# Shaping a minibinder against a Nitrospinaceae protein

The target is a putative serine/threonine protein kinase from Nitrospinaceae.

Target sequence: MIEIPGGEVVVGDEGKERTVHVDAFFIDEHEVTNAEYGEVVATHEYREGAAGHPVTHVTFHEAQAYCEKRKARLPTGDEWEKAARGTDGRLYPWGNTLARRKPHPFYSGVVKKTAGSNRKDVSPYGVRDMAGSVWEWTDAGDGDQRETRGGLWNLHLDFEYSKTLDRNRLPADSRFLFLGFRCARSAN

Starting minibinder: MSSSDGYNFVAIVIVLKDKDEDDDYVMFEVDPDLSDEEVEEEIKKFMKENDIPDDDVKYTEIIRFRR

Here is the predicted structure of the unmutated complex.
Amino acid sequence: MIEIPGGEVVVGDEGKERTVHVDAFFIDEHEVTNAEYGEVVATHEYREGAAGHPVTHVTFHEAQAYCEKRKARLPTGDEWEKAARGTDGRLYPWGNTLARRKPHPFYSGVVKKTAGSNRKDVSPYGVRDMAGSVWEWTDAGDGDQRETRGGLWNLHLDFEYSKTLDRNRLPADSRFLFLGFRCARSAN
Amino acid sequence: MSSSDGYNFVAIVIVLKDKDEDDDYVMFEVDPDLSDEEVEEEIKKFMKENDIPDDDVKYTEIIRFRR
């Protein structure tokens, strides 16, 4: 896990920005992998060669239960966003410069990649895959509708990738190919 | 939820049959205001336009993110 210092941070998309306080916390450097998930969930199966890939097809409740068994939790939406953007209101983990090259090969016609292997998808704190890889469950939302963050924006140069920084909610029992998670814990 | 608070983002993932160790897929966005029937029509249209036969499809996911 990476330690993120406490303090104020600007969160939210353009025109919806707000300043919030986020206490110091630890967050996983990358999404939880199939191998890591399988150490806690003994019935977890995955293809040979996929041990280092993000675990996906997990519900909010399964993700939360995994983190709790590690004496951790899902990150909040504000914690996740701070880990991705730092404190300077940057648009992307690496800054404000739009990537102008072809989308990362984790899209149409390409294979899933080892979690944390994209050397360019690194936040100011060293947290990996906050812009790409998979969408991630967070401990935010309203009743059955749970918030997700991140995922796939660098796979779609023609997408409005500001939408991947927006509040996006799914039913807590959802399972999708590109929906995984990472864990966090309070520093105190 | 009101219709004005409907879906924020709707993504379609068509997962293709692959003989290799990894899945192939195609992904695209549809208008979040489409009905369920209209979404199914957009999927069929996309597959026809891109020469994706039904037998090539392993499964399809429709991911409807709410605001």

All structures and effects on binding here are computed predictions, not measurements.

## The second and third strands

Q: In the starting binder, Tyr25 lies against target Tyr107 and Phe178 and pairs backbones with target Gly109, while Arg66 pairs backbones with target Arg169. Should I expect p.Tyr25Phe/p.Arg66Lys to leave binding intact, or change it?

A: Change it, for the worse, the prediction says, so the starting design remains the incumbent. The variant has no reliable placement on the target. Both mutations are conservative, and the contacts do not explain the loss.

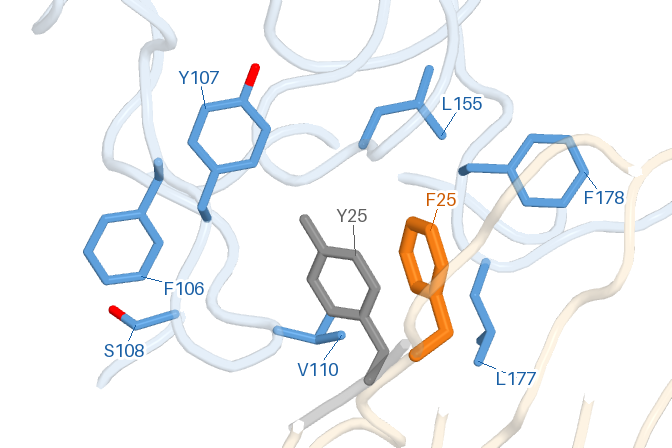
The p.Tyr25Phe site with target Tyr107, Val110 and Phe178; in close-ups the old side chain is gray, the new one orange and the target blue. Only one of the repeated predictions is pictured each time, with dashes for its possible hydrogen bonds; some don't hold up in repeat predictions, and the text doesn't count them.

Q: Binder Ile63, on the third strand, touches target Trp135, Leu170 and Phe176. Would you expect p.Ile63Val to destabilise the complex?

A: No, the complex is likely stabilised, and this variant becomes the incumbent. Val63 meets target Phe176 and Phe178, and the binder shifts. Its Val15 reaches target Leu177, its Leu16 reaches target Tyr107, and its Tyr25 pairs backbones with target Val110, though its Asn8 and Glu61 lose hydrogen bonds. Removing a methyl group probably lets the sheet settle better on this hydrophobic patch.

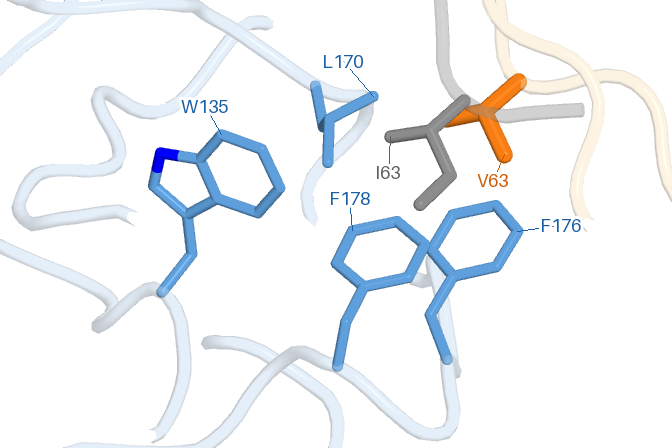
The p.Ile63Val site with target Trp135, Leu170, Phe176 and Phe178.

Q: Binder Phe46, in the helix, rests on target His156. Binder Arg66 now touches target Gln145 besides pairing with target Arg169. Sort p.Phe46Arg/p.Arg66Pro into one of three bins: stronger binder, weaker binder, or no change.

A: A much weaker binder is predicted, with no dependable docking, and the incumbent stays. Proline lacks the backbone NH used in strand pairing, while arginine puts a charge in place of an aromatic ring. Either could be responsible.

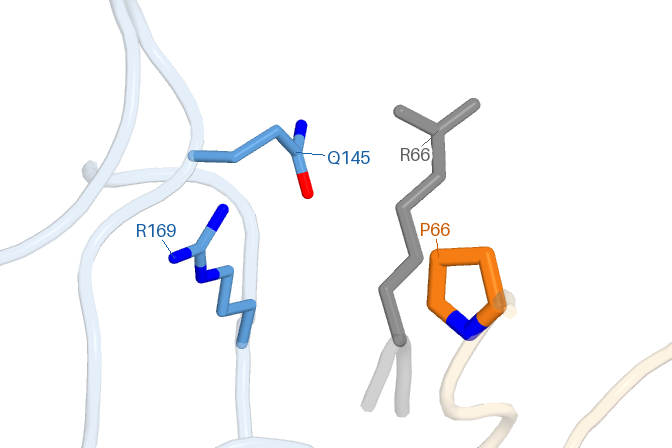
The p.Arg66Pro site with target Gln145 and Arg169.

## The acidic loop and the sheet

Q: Binder Asp23, in a loop, forms salt bridges with target Arg47 and Lys112. Binder Asp24, opening the second strand, only grazes target His104, Val110 and Val111. So if I introduce p.Asp23Glu/p.Asp24Ile, does binding go down?

A: No, predicted binding goes up, and both mutations join the incumbent. Glu23 keeps the bridge to target Lys112 and touches target Leu177, while Ile24 nestles against target Phe106 and Val111. Binder Leu16, Asp22 and Asp56 also gain contacts along that target loop. Isoleucine plausibly suits this greasy surface better than a carboxylate, though neither mutation is tested alone.

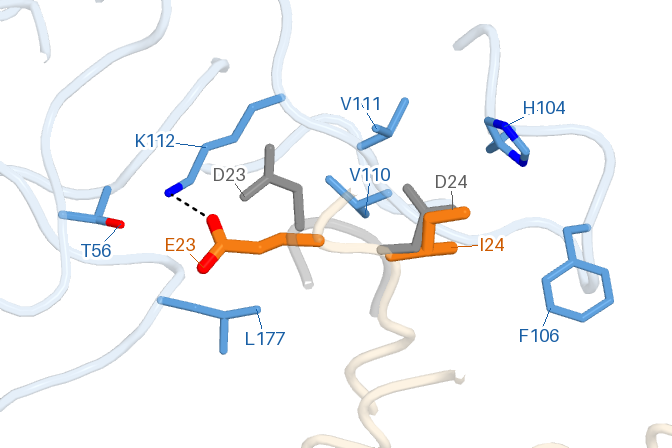
The p.Asp23Glu/p.Asp24Ile sites with target Phe106, Val111, Lys112 and Leu177.

Q: Binder Tyr59, on the third strand, makes no consistent contact with the target. Is p.Tyr59Ile a neutral change as far as binding goes?

A: No, it is predicted to be highly detrimental and is discarded. The model finds no convincing complex. Interface contacts cannot explain this; perhaps the tyrosine supports the binder's own fold.

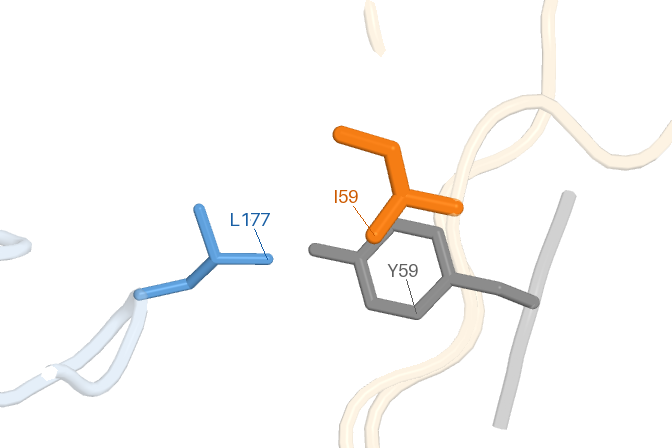
The p.Tyr59Ile site with target Leu177.

Q: On the binder's second strand, Met27 touches target Trp135 and Phe178, and its backbone hydrogen-bonds to target Asn154. Binder Glu29 leans on target Tyr161 and hydrogen-bonds to it. Consider p.Met27Val/p.Glu29Lys. Does it raise, lower, or preserve binding?

A: It lowers predicted binding sharply, so the incumbent stands. The binder moves: Val27 touches target Leu152 and Phe178, Lys29 turns to target Phe159, and both hydrogen bonds disappear. Valine may be too short to reach the tryptophan, and lysine cannot accept a hydrogen bond as glutamate does.

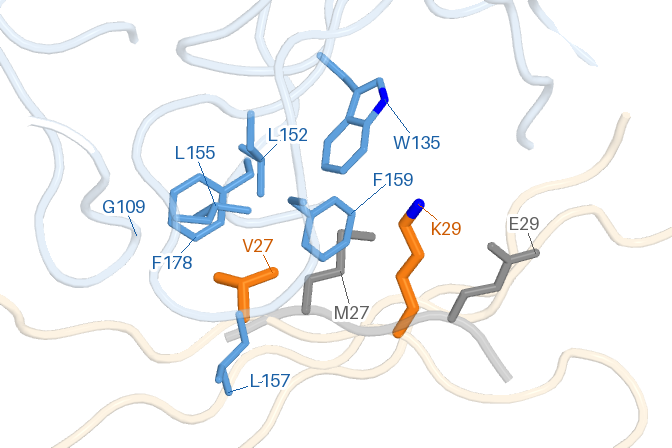
The p.Met27Val/p.Glu29Lys sites with target Trp135, Leu152, Phe159 and Phe178.

## The helix, the sheet and the tail

Q: Binder Asn50, in the helix, brushes target Tyr107 and His156. Binder Arg66 still contacts target Gln145 and Arg169. Should I expect p.Asn50His/p.Arg66Asn to leave binding intact, or change it?

A: Change it, for the better, according to the model, and both mutations are carried forward. His50 remains peripheral. Asn66 keeps the backbone pairing but leaves target Gln145, which now hydrogen-bonds to binder Tyr7. That tyrosine also meets target Pro171, and binder Met27 reaches target Leu157, while binder Phe9 loses contacts. A shorter residue at 66 may make room for Tyr7, but the credit cannot be divided between the mutations.

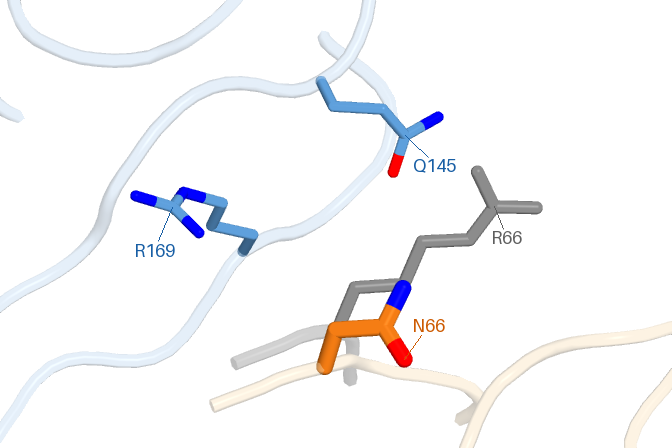
The p.Arg66Asn site with target Gln145 and Arg169.

Q: Binder Met27 now sits among target Trp135, Leu157 and Phe178, with its backbone bonded to target Asn154. Would you expect p.Met27Arg to destabilise the complex?

A: Yes, the complex is likely destabilised, and severely, so methionine stays. No trustworthy binding arrangement emerges. Arginine is long and flexible too, but burying its charge in this hydrophobic pocket is probably costly.

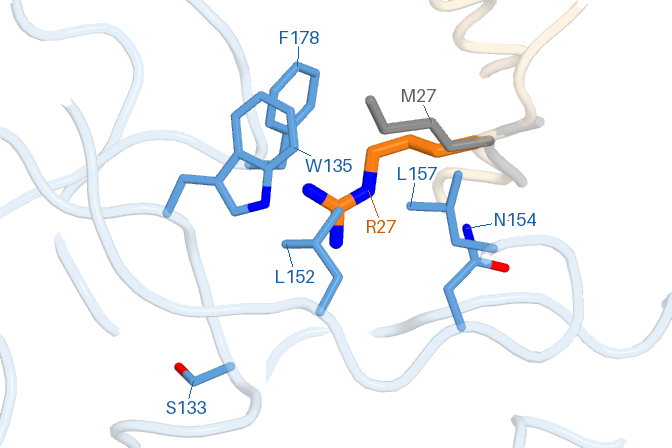
The p.Met27Arg variant laid onto the incumbent's pose, with target Trp135, Asn154, Leu157 and Phe178.

Q: Binder Asp56, in a loop, touches and hydrogen-bonds to target Tyr107. The binder's terminal Arg67 lies on target Tyr161, forms a salt bridge with target Asp166 and hydrogen-bonds to target Asn168. Sort p.Asp56Val/p.Arg67Ile: stronger binder, weaker binder, or no change?

A: A far weaker binder is expected, and the incumbent is kept. The model cannot place the variant with confidence. Neither new side chain can form hydrogen bonds or salt bridges, so polar anchors are probably lost at both sites.

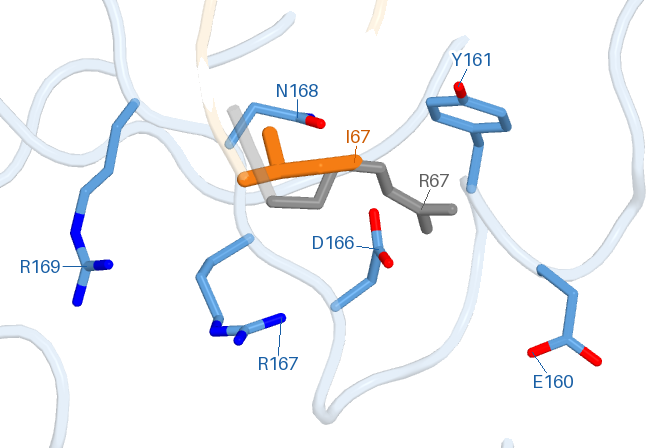
The p.Arg67Ile mutation laid onto the incumbent's pose, with target Tyr161, Asp166 and Asn168.

Q: Binder Leu16, on the first strand, touches target Phe106 and Tyr107. Binder Phe65, on the third, lies among target Trp135, Tyr161, Asn168 and Leu170. So if I introduce p.Leu16Trp/p.Phe65Leu, does binding go down?

A: Yes, predicted binding drops steeply, and neither mutation is retained. Trp16 meets target His104 and Phe106 but leaves Tyr107, and Leu65 no longer reaches target Tyr161. Binder Tyr7 loses its contacts and binder Glu23 its salt bridge. Although both positions stay hydrophobic, one may now be overfilled and the other underfilled.

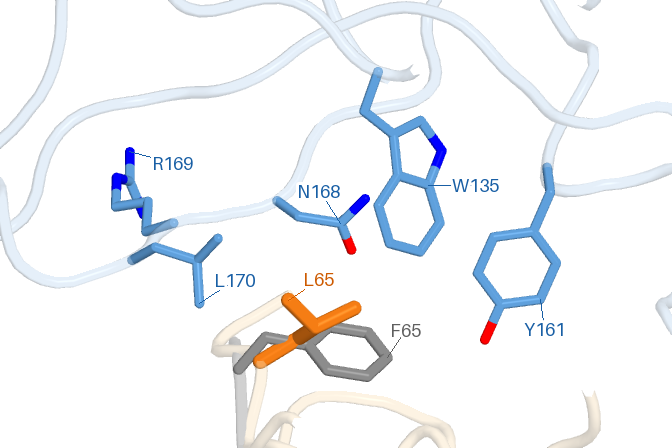
The p.Phe65Leu site with target Trp135, Tyr161, Asn168 and Leu170.

Q: Binder Glu29 and Phe65 both contact target Tyr161, the former with a hydrogen bond and the latter from its pocket beside target Trp135. Is p.Glu29Ser/p.Phe65Gln a neutral change?

A: No, the prediction is strongly detrimental, leaving the incumbent in place. The variant settles into no credible pose. Serine may fall short of the tyrosine, and glutamine puts a polar amide in a largely hydrophobic pocket.

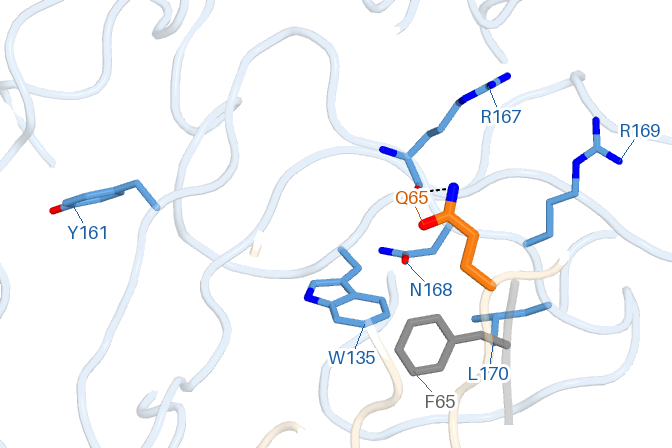
The p.Phe65Gln site with target Trp135, Tyr161, Asn168 and Leu170.

Q: Binder Asp51, just past the helix, hydrogen-bonds through its backbone to target Tyr107. Binder Arg67 engages target Tyr161, Asp166 and Asn168. Consider p.Asp51Asn/p.Arg67Val. Does it raise, lower, or preserve binding?

A: It greatly lowers modelled binding and is set aside. The binder's position is again unresolved. Asparagine could in principle keep a backbone bond, so suspicion falls on the missing arginine, though no variant changes it alone.

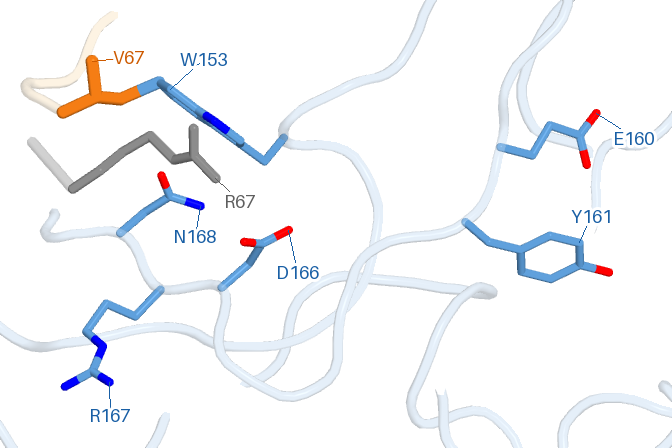
The p.Arg67Val site with target Tyr161, Asp166 and Asn168.

## The rim and the central pocket

Q: Binder Tyr7, in the N-terminal loop, hydrogen-bonds to target Gln145 and rests on target Pro171. Binder Glu29 holds target Tyr161. Should I expect p.Tyr7Ala/p.Glu29Asp to leave binding intact, or change it?

A: Change it, much for the worse in the prediction, so the incumbent remains. Ala7 has no lasting contact, and Asp29 only skims target Tyr161. The binder shifts, gaining a salt bridge from its Asp20 to target Arg47 but losing the contacts of its Val15 and Leu16. Aspartate keeps the charge, so reach may matter at 29, although the lost tyrosine could also account for the drop.

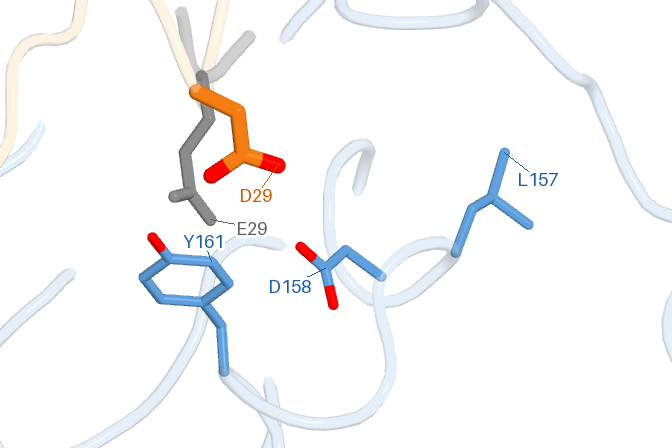
The p.Glu29Asp site with target Leu157, Asp158 and Tyr161.

Q: Binder Leu16 lies against target Phe106 and Tyr107, and binder Asn66 pairs backbones with target Arg169. Would you expect p.Leu16Asn/p.Asn66Gln to destabilise the complex?

A: Yes, the complex is likely much less stable, and the variant is dropped. Gln66 keeps the pairing and adds contact with target Arg169, but Asn16 disengages, and binder Tyr7 and Val15 lose their contacts. A small polar residue at 16 probably serves the aromatic patch poorly.

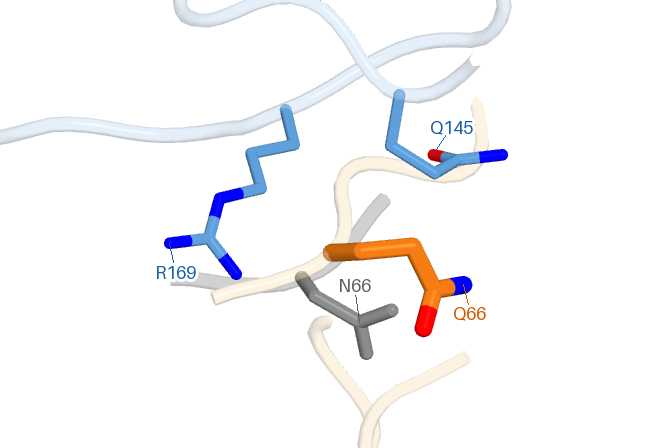
The p.Asn66Gln site with target Gln145 and Arg169.

Q: Binder Tyr25 pairs backbones with target Val110 and touches it, along with target Leu177 and Phe178. Binder Asn66 pairs with target Arg169. Sort p.Tyr25Phe/p.Asn66Tyr: stronger binder, weaker binder, or no change?

A: A weaker binder is predicted, so the incumbent holds. Both positions keep their pairing. Phe25 adds target Leu152, and Tyr66 lies along target Gln145 and Arg169. However, binder Tyr7 loses its contacts and binder Phe65 leaves target Trp135. Both variants carrying Phe25 fare worse, hinting that the hydroxyl matters, but each also changes position 66.

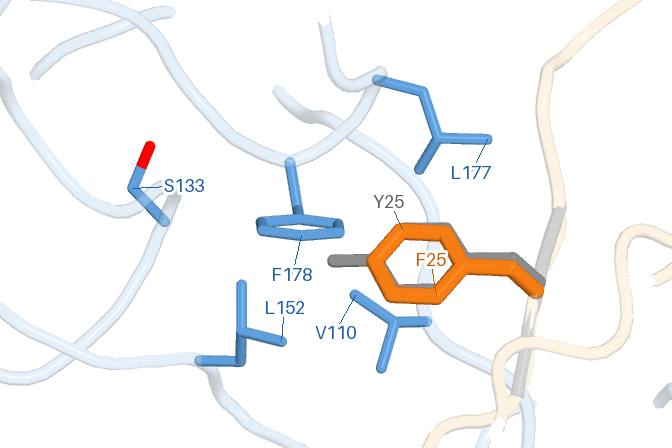
The p.Tyr25Phe site with target Val110, Leu152, Leu177 and Phe178.

Q: Binder Met27 occupies the pocket by target Trp135, Leu157 and Phe178, and the backbone of binder Asp51 bonds to target Tyr107. So if I introduce p.Met27Arg/p.Asp51Gly, does binding go down?

A: Yes, computed binding drops heavily, and the incumbent is unchanged. Arg27 abandons the pocket and just grazes target Phe106, while Gly51 makes no stable contact. Binder Leu16 and Ile24 lose target Phe106. Since p.Met27Arg is very damaging alone, it probably suffices to explain this result.

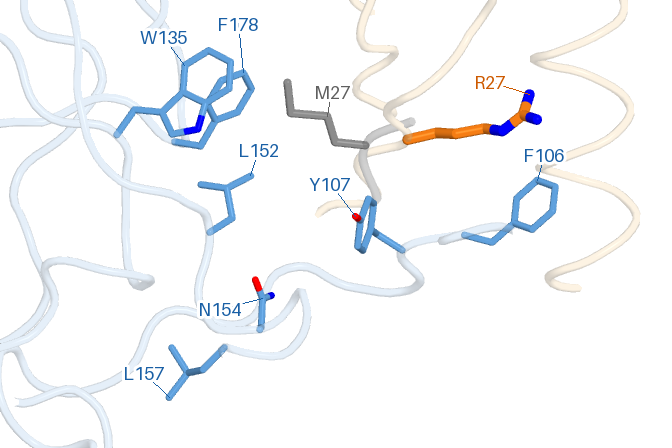
The p.Met27Arg site with target Phe106, Trp135, Leu157 and Phe178.

Q: Binder Asn66 engages the target through its backbone pairing with Arg169. Is p.Asn66Ile a neutral change?

A: Yes, it is predicted to be about neutral, and the incumbent keeps asparagine. Ile66 preserves the pairing and touches target Gln145, while binder Tyr7 loses its contacts. These changes may cancel, suggesting that the backbone matters more here than the side chain.

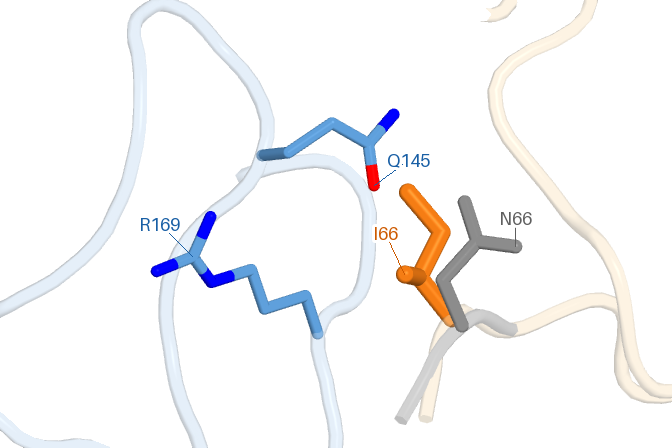
The p.Asn66Ile site with target Gln145 and Arg169.

## What this target wants

The best design carries p.Asp23Glu/p.Asp24Ile/p.Asn50His/p.Ile63Val/p.Arg66Asn. It is predicted to bind far better than the starting design, with a confidently modelled interface.

Final sequence: MSSSDGYNFVAIVIVLKDKDEDEIYVMFEVDPDLSDEEVEEEIKKFMKEHDIPDDDVKYTEIVRFNR

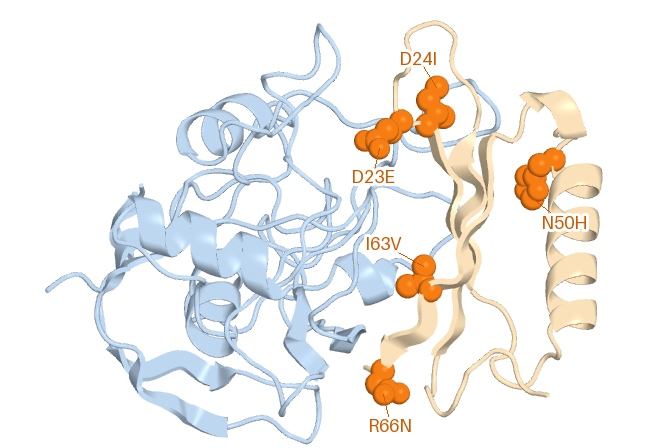
The final complex, with the target pale blue, the binder pale orange and side chains that differ from the start as orange spheres.

The predictions favor a closely fitted hydrophobic sheet over target Trp135, Phe176 and Phe178, with binder Met27, Phe65 and a compact Val63, the only mutation shown to help by itself. Binder Leu16 and Ile24 cover the patch around target Phe106. Backbone pairing secures the edges, joining binder Tyr25 to target Val110 and binder position 66, where asparagine or isoleucine serves, to target Arg169.

Around this core, they favor matched polar partners: binder Asp22 and Glu23 for target Arg47 and Lys112, binder Glu29 for target Tyr161, binder Asp56 for target Tyr107, and binder Arg67 for target Asp166. Much of this evidence comes from paired mutations or modelled contacts alone.

The clearest things to avoid in the binder are arginine at 27 and replacing Tyr59 with isoleucine, despite its lack of steady target contact. With less certainty, the predictions disfavor proline at 66, polar or resized side chains at 16 and 65, shortening or reversing the charge of Glu29, and hydrophobic replacements for Arg67.